# Designing a helical minibinder for a SpoOB domain protein

The target is the SpoOB alpha-helical domain-containing protein from Radiobacillus.

Target sequence: MKDEEKIVELLSFYRHDWLNDLQLLMGYASMGKMDKVRDKIEAAIEAAKMERRISNLNMSKTALWVISFNWYHSNFRLTFSVFKDYGNLSMFDESIHKQAVEFVQVLERCSDEMEMYEGTFLIQPFNEERTEVILSFQGKFSEEESLRSALDTPDLENVIVEKEEEEIMTCSMSWICDSK

Starting binder: MIAELLLKLAVVFFASGNRKAAKKIIKKLAKVIDSDGDDDDDDDEDYDKLRKLFDEIIQEEKNQ

All structures and changes in binding here come from computation, not measurement.

## Binder helix 1 and its partners on helix 3

Step 1 makes K8M and A15S, and predicted binding improves over the starting design. Binder K8 lies against target W18, L22 and L25 and forms a salt bridge with D21. Methionine gives up the bridge but touches the same residues, so a flexible, uncharged chain may suit this largely hydrophobic patch. Binder position 15 only grazes target M26 either way. Both swaps are kept, and this design becomes the incumbent, the best so far.

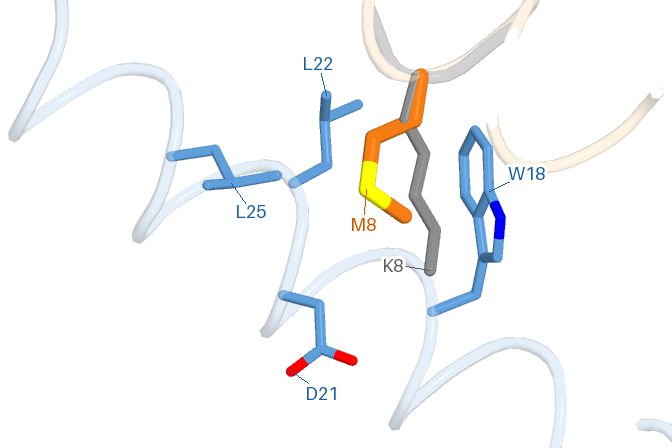
K8M beside target W18, D21, L22 and L25, with the old side chain gray, the new one orange and target residues blue. Here and below, any dashes link polar atoms that lie close in one sampled model; the discussion ignores those that don't recur across predictions.

Step 2 combines L9I, R19K, D43T and K62E, and the set is predicted to be beneficial. Binder I9 rests on target I41, as leucine did. Binder K19 makes no lasting contact, and T43 just brushes target R52. The charge reversal at binder 62 creates a salt bridge with target R38, a plausible but unisolated source of the gain. Elsewhere, binder L5 settles onto target A44 and I45, and S15 onto M26, while M8 and F13 lose some packing. All four swaps carry forward.

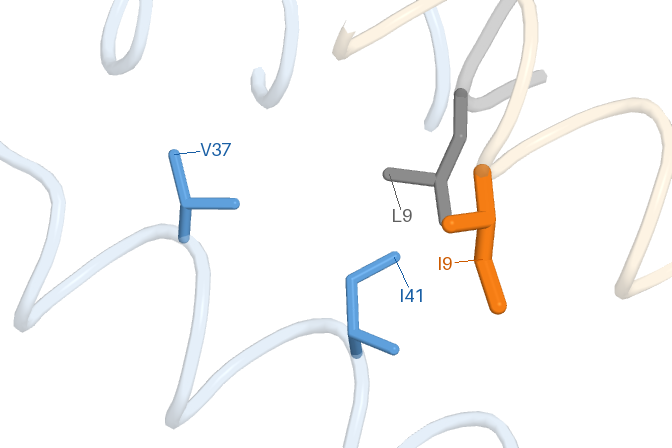
L9I with target V37 and I41.

Step 3 makes V12I, Y47M, F54Y and E61A, after which the binder is expected to grip far more loosely than the incumbent. The model cannot place it reliably, so only the old contacts can guide us. Binder V12 touches target L25, and E61 skims M34. Binder Y47 spreads over target I45, A48, K49 and R52, while F54 covers R38, I41 and E42. Methionine lacks the broad ring, and an added hydroxyl may fit poorly at 54, but neither explanation is tested alone.

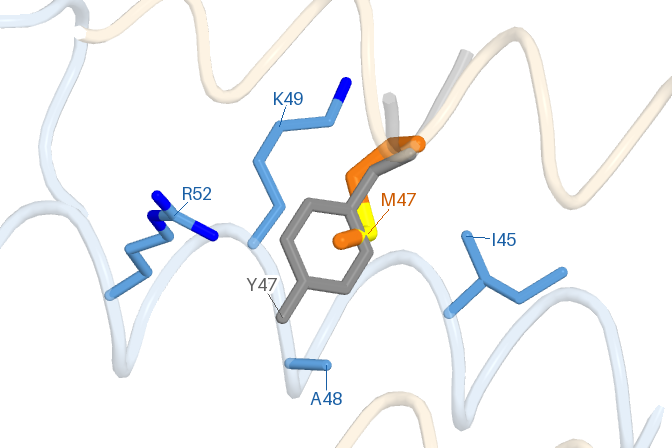
Y47M with target I45, A48, K49 and R52.

Step 4 makes L5Y and R51S. Predicted binding deteriorates sharply, and no dependable complex emerges. In the incumbent, binder L5 and R51 both lean on target I45, and L5 also meets A44. Tyrosine may be too bulky for the leucine's space, while serine removes the long arginine stem that can serve as a packing surface.

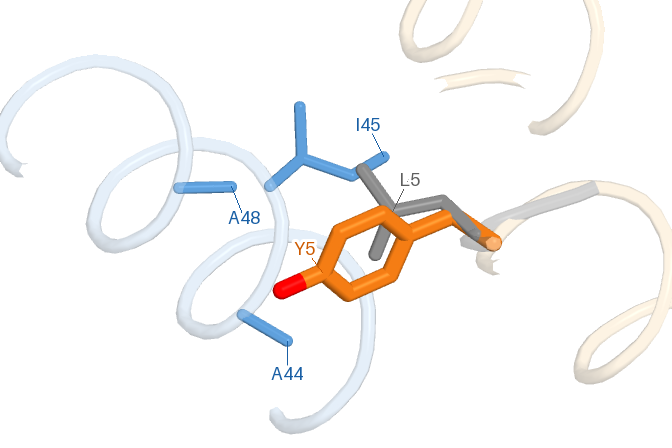
L5Y with target A44, I45 and A48.

In step 5, V12W, S15F, T43Q and R51K are together computed to be strongly detrimental, again leaving the binding mode uncertain. Binder V12 and S15 are small residues facing target L25 and M26, respectively, so large rings could push the helices apart. The other swaps alter binder T43, at the fringe of target R52, and binder R51, against I45. Crowding is a reasonable inference, though the blame cannot be divided.

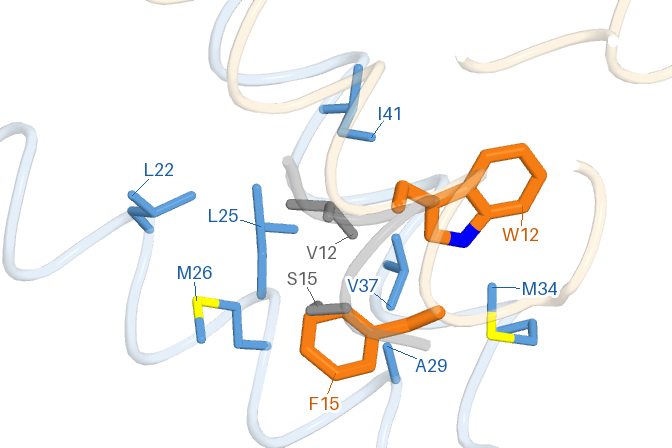
V12W and S15F with target L22, L25, M26, A29, M34, V37 and I41.

Step 6 makes E4N and V11Y, and the modelled grip is looser than the incumbent's. Binder E4 hydrogen-bonds to target Y14, whereas the shorter asparagine only grazes Y14 and W18. Binder Y11 keeps valine's contact with target L22 and reaches M26, but binder S15 loses its own hold on M26. A new contact can thus come at a neighbor's expense.

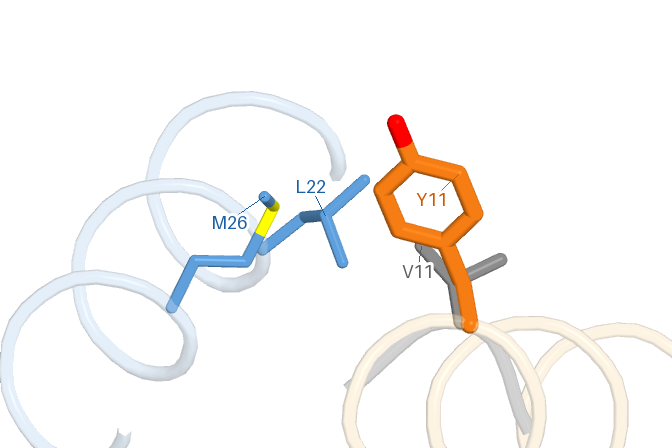
V11Y with target L22 and M26.

Step 7 makes V11L and F14Y, and computed binding improves. Binder L11 sits against target L22 just as valine did, and binder position 14 has no persistent contact with either ring. The contacts do not explain the gain, although leucine generally favors a helix more than valine does and may fill the space better. Both swaps join the incumbent.

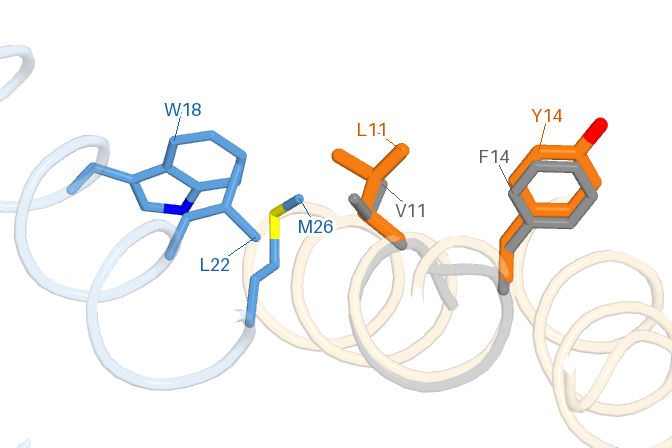
V11L and F14Y with target W18, L22 and M26.

## The surface around target I41 and I45

Step 8 brings M8L, Y47I, L50A and F54M, which are predicted to be highly detrimental and yield no trustworthy placement. Every one alters a packing residue. In the incumbent, binder M8 meets target W18, D21 and L25, Y47 spans I45, A48, K49 and R52, L50 touches I45, and F54 covers R38 and I41. Removing two rings and trimming a leucine probably leaves too little hydrophobic surface to match the target.

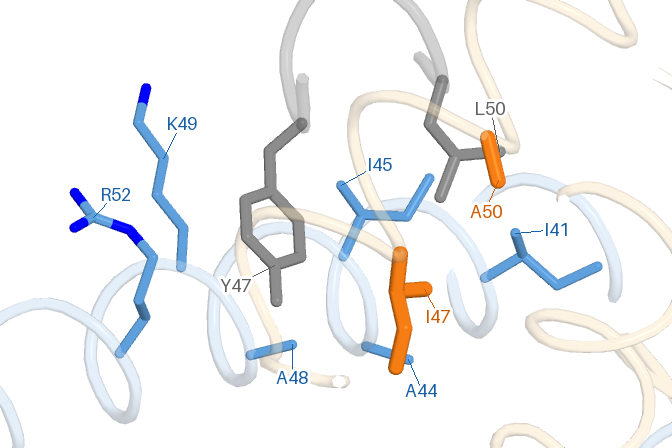
Y47I and L50A, with the variant laid onto the earlier design's pose, beside target I41, A44, I45, A48, K49 and R52.

Step 9 makes I9A, S15L, D48N and E62S. The expected grip is much weaker than the incumbent's, and the position of the binder is unresolved. Alanine shortens the binder side chain that rests on target I41, while leucine adds bulk opposite M26. The remaining swaps remove the binder charges that pair with target K49 and R38. Lost packing, crowding and lost salt bridges could each contribute.

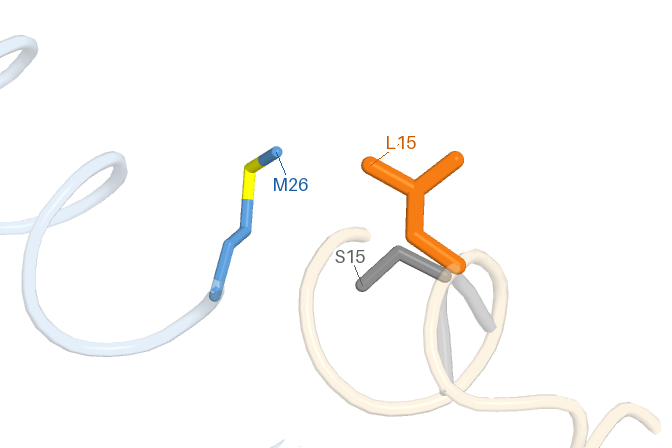
S15L with target M26.

Step 10 makes L5F and F13N, and predicted binding deteriorates severely, with no convincing complex. Binder L5 fits against target A44 and I45, while binder F13 hardly reaches M34. Both aromatic replacements for L5 now belong to much poorer designs, which suggests a snug site. Each has a companion swap, however, and losing F13 might disturb the binder's own fold.

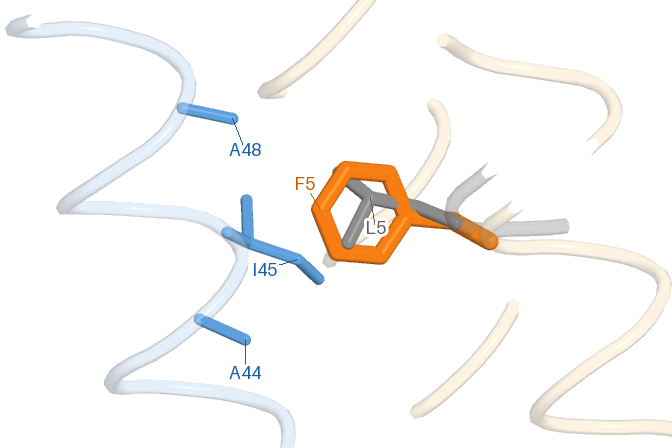
L5F with target A44, I45 and A48.

## The edges of the interface

In step 11, D34S and D42A are modelled as detrimental. Binder position 34, on helix 2, has no sustained target contact before or after. Binder D42, in the loop, makes a backbone hydrogen bond to target R52, and alanine leaves only a glancing touch. A side chain can influence a backbone bond by shaping its loop, which may be happening here.

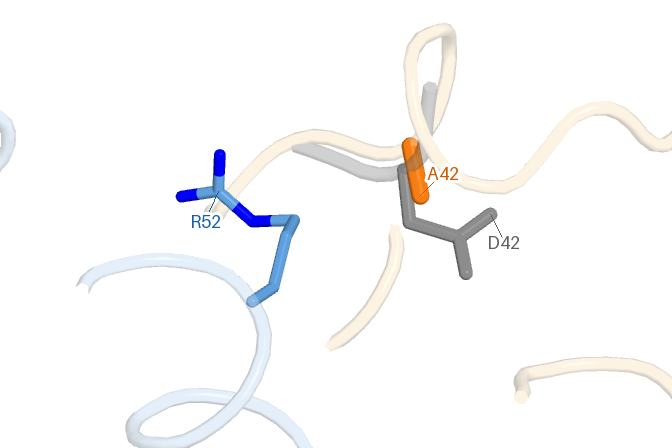
D42A with target R52.

Step 12 makes E4Y and L50P, and the binder is predicted to hold on more loosely than the incumbent. Binder Y4 exchanges glutamate's contacts with target Y14 for a backbone hydrogen bond to W18. Binder P50 loses leucine's contact with target I45, and proline within a helix is likely to distort it. Consistent with that, binder Y47 also leaves I45, E62 loses its bridge to target R38, and binder R51 moves near the like charge of R38.

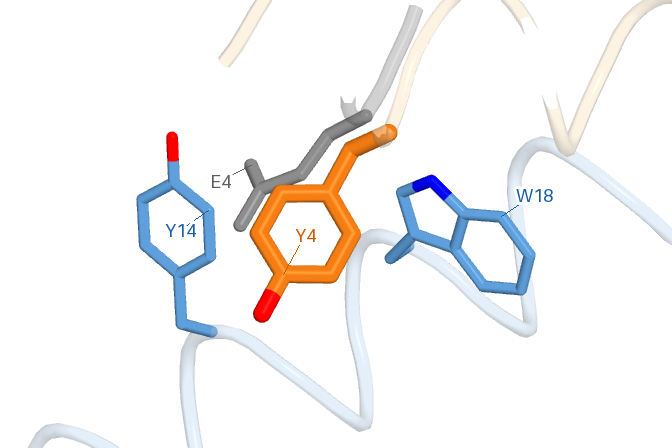
E4Y with target Y14 and W18.

Step 13 makes L6I and K49E, and modelled binding improves. Neither binder position touches the target steadily, before or after. Elsewhere, binder E4 gains a backbone hydrogen bond to target W18, M8 regains L22, and D42 nestles against R52. The effect is presumably indirect, perhaps through helix packing or overall charge. Both swaps are retained.

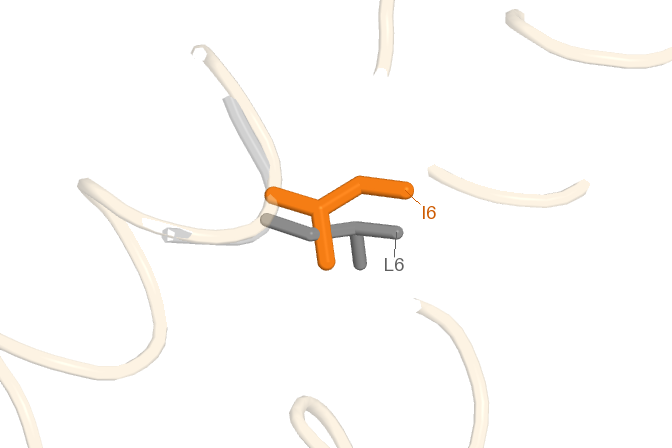
L6I, with no target residue close enough to be drawn.

## The charged contacts along helix 3

Step 14 pairs D44G with D48A, a combination predicted to be very detrimental, and the model finds no reliable way to seat the binder. In the incumbent, binder D44 lies against target K49 and forms salt bridges with R52 and R53, despite the acidic D85 nearby. Binder D48 bridges to target K49. Losing both carboxylates removes the partners of this basic patch, and glycine may also loosen the helix.

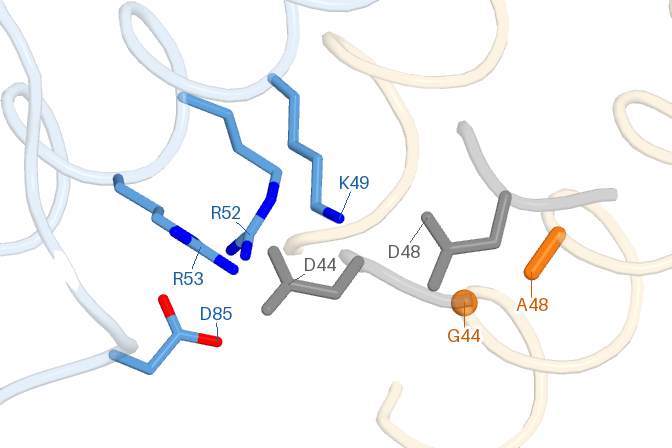
D44G and D48A, with the variant laid onto the earlier design's pose, beside target K49, R52, R53 and D85.

Step 15 makes L11V, F13Y, D42N and D44E, and the computed grip is weaker than the incumbent's. Locally, little seems lost. Binder V11 still meets target L22, Y13 now rests on M34, and N42 keeps the backbone bond to R52, though not the packing. Binder E44 retains aspartate's bridges and adds one to target K49. Farther off, binder S15 leaves target M26, Y47 leaves I45, and E61 replaces E62 as the partner of R38. An extra salt bridge may not compensate for poorer packing.

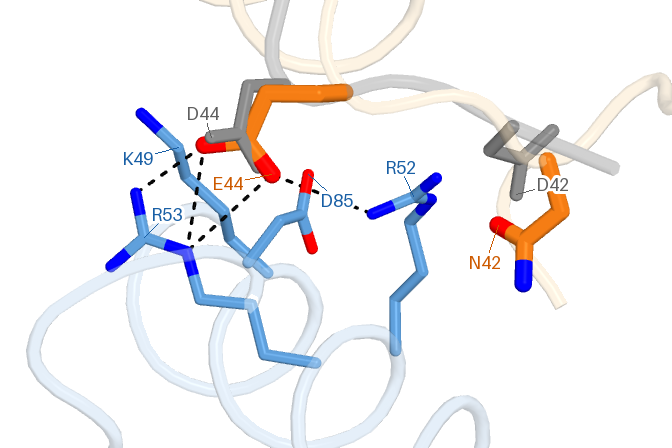
D44E and D42N with target K49, R52, R53 and D85.

Step 16 makes E4P, D34A, D55Q and I57V, and predicted binding improves. Binder P4 gives up target Y14 but keeps the backbone hydrogen bond to W18. Proline is usually easier to accommodate in a helix's first turn than farther along. Binder Q55 replaces aspartate's like-charge encounter with target E42 by a hydrogen bond, a plausible benefit that is not isolated. Binder positions 34 and 57 remain without steady contacts. The design comes out ahead even though binder R51 loses its bridge to target E42 and binder E62 approaches the acidic D35. All four swaps are kept.

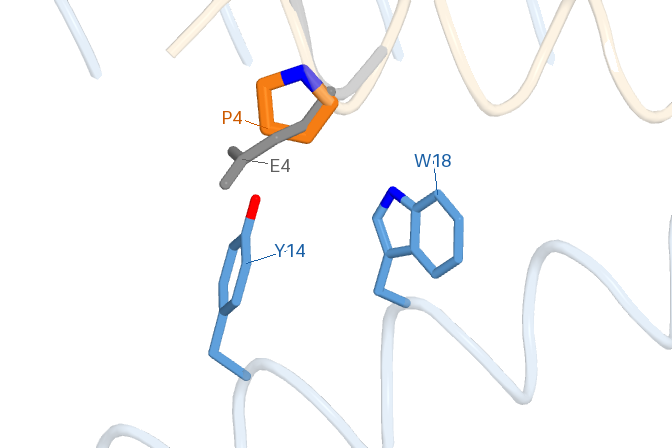
E4P with target Y14 and W18.

## What the target asks of a binder

The design from step 16 is the best overall. It is predicted to bind far better than the starting design, with a confidently modelled interface.

Final binder: MIAPLILMIALVFYSSGNKKAAKKIIKKLAKVIASDGDDDDDTDEDYDELRKLFQEVIQEEENQ

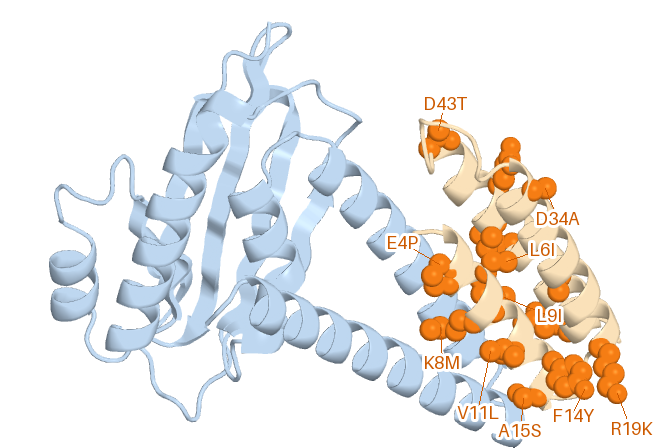
The whole final complex, with the target pale blue, the binder pale orange and side chains that differ from the start as orange spheres.

Because the swaps come in groups, preferences at single positions remain inferences. On binder helix 1, the predictions favor fitted aliphatic side chains: L5 against target A44 and I45, L7 against W18, M8 across W18, D21, L22 and L25, I9 against I41, and L11 against L22. Small residues suit binder 12 and 15, opposite target L25 and M26.

On helix 3, they favor rings at binder 47 and 54, with L50 and the stem of R51 helping to cover target I45, and I58 meeting M34 and R38. Charges should complement the target. That means acidic binder residues at 42, 44 and 48 for the patch of K49, R52 and R53, glutamate at 62 for R38, and a neutral hydrogen-bonding residue at 55 for E42.

The predictions argue against aromatic residues at binder 5, bulk at 12 and 15, trimming the packing residues, proline inside helix 3, and stripping the acids from 44 and 48.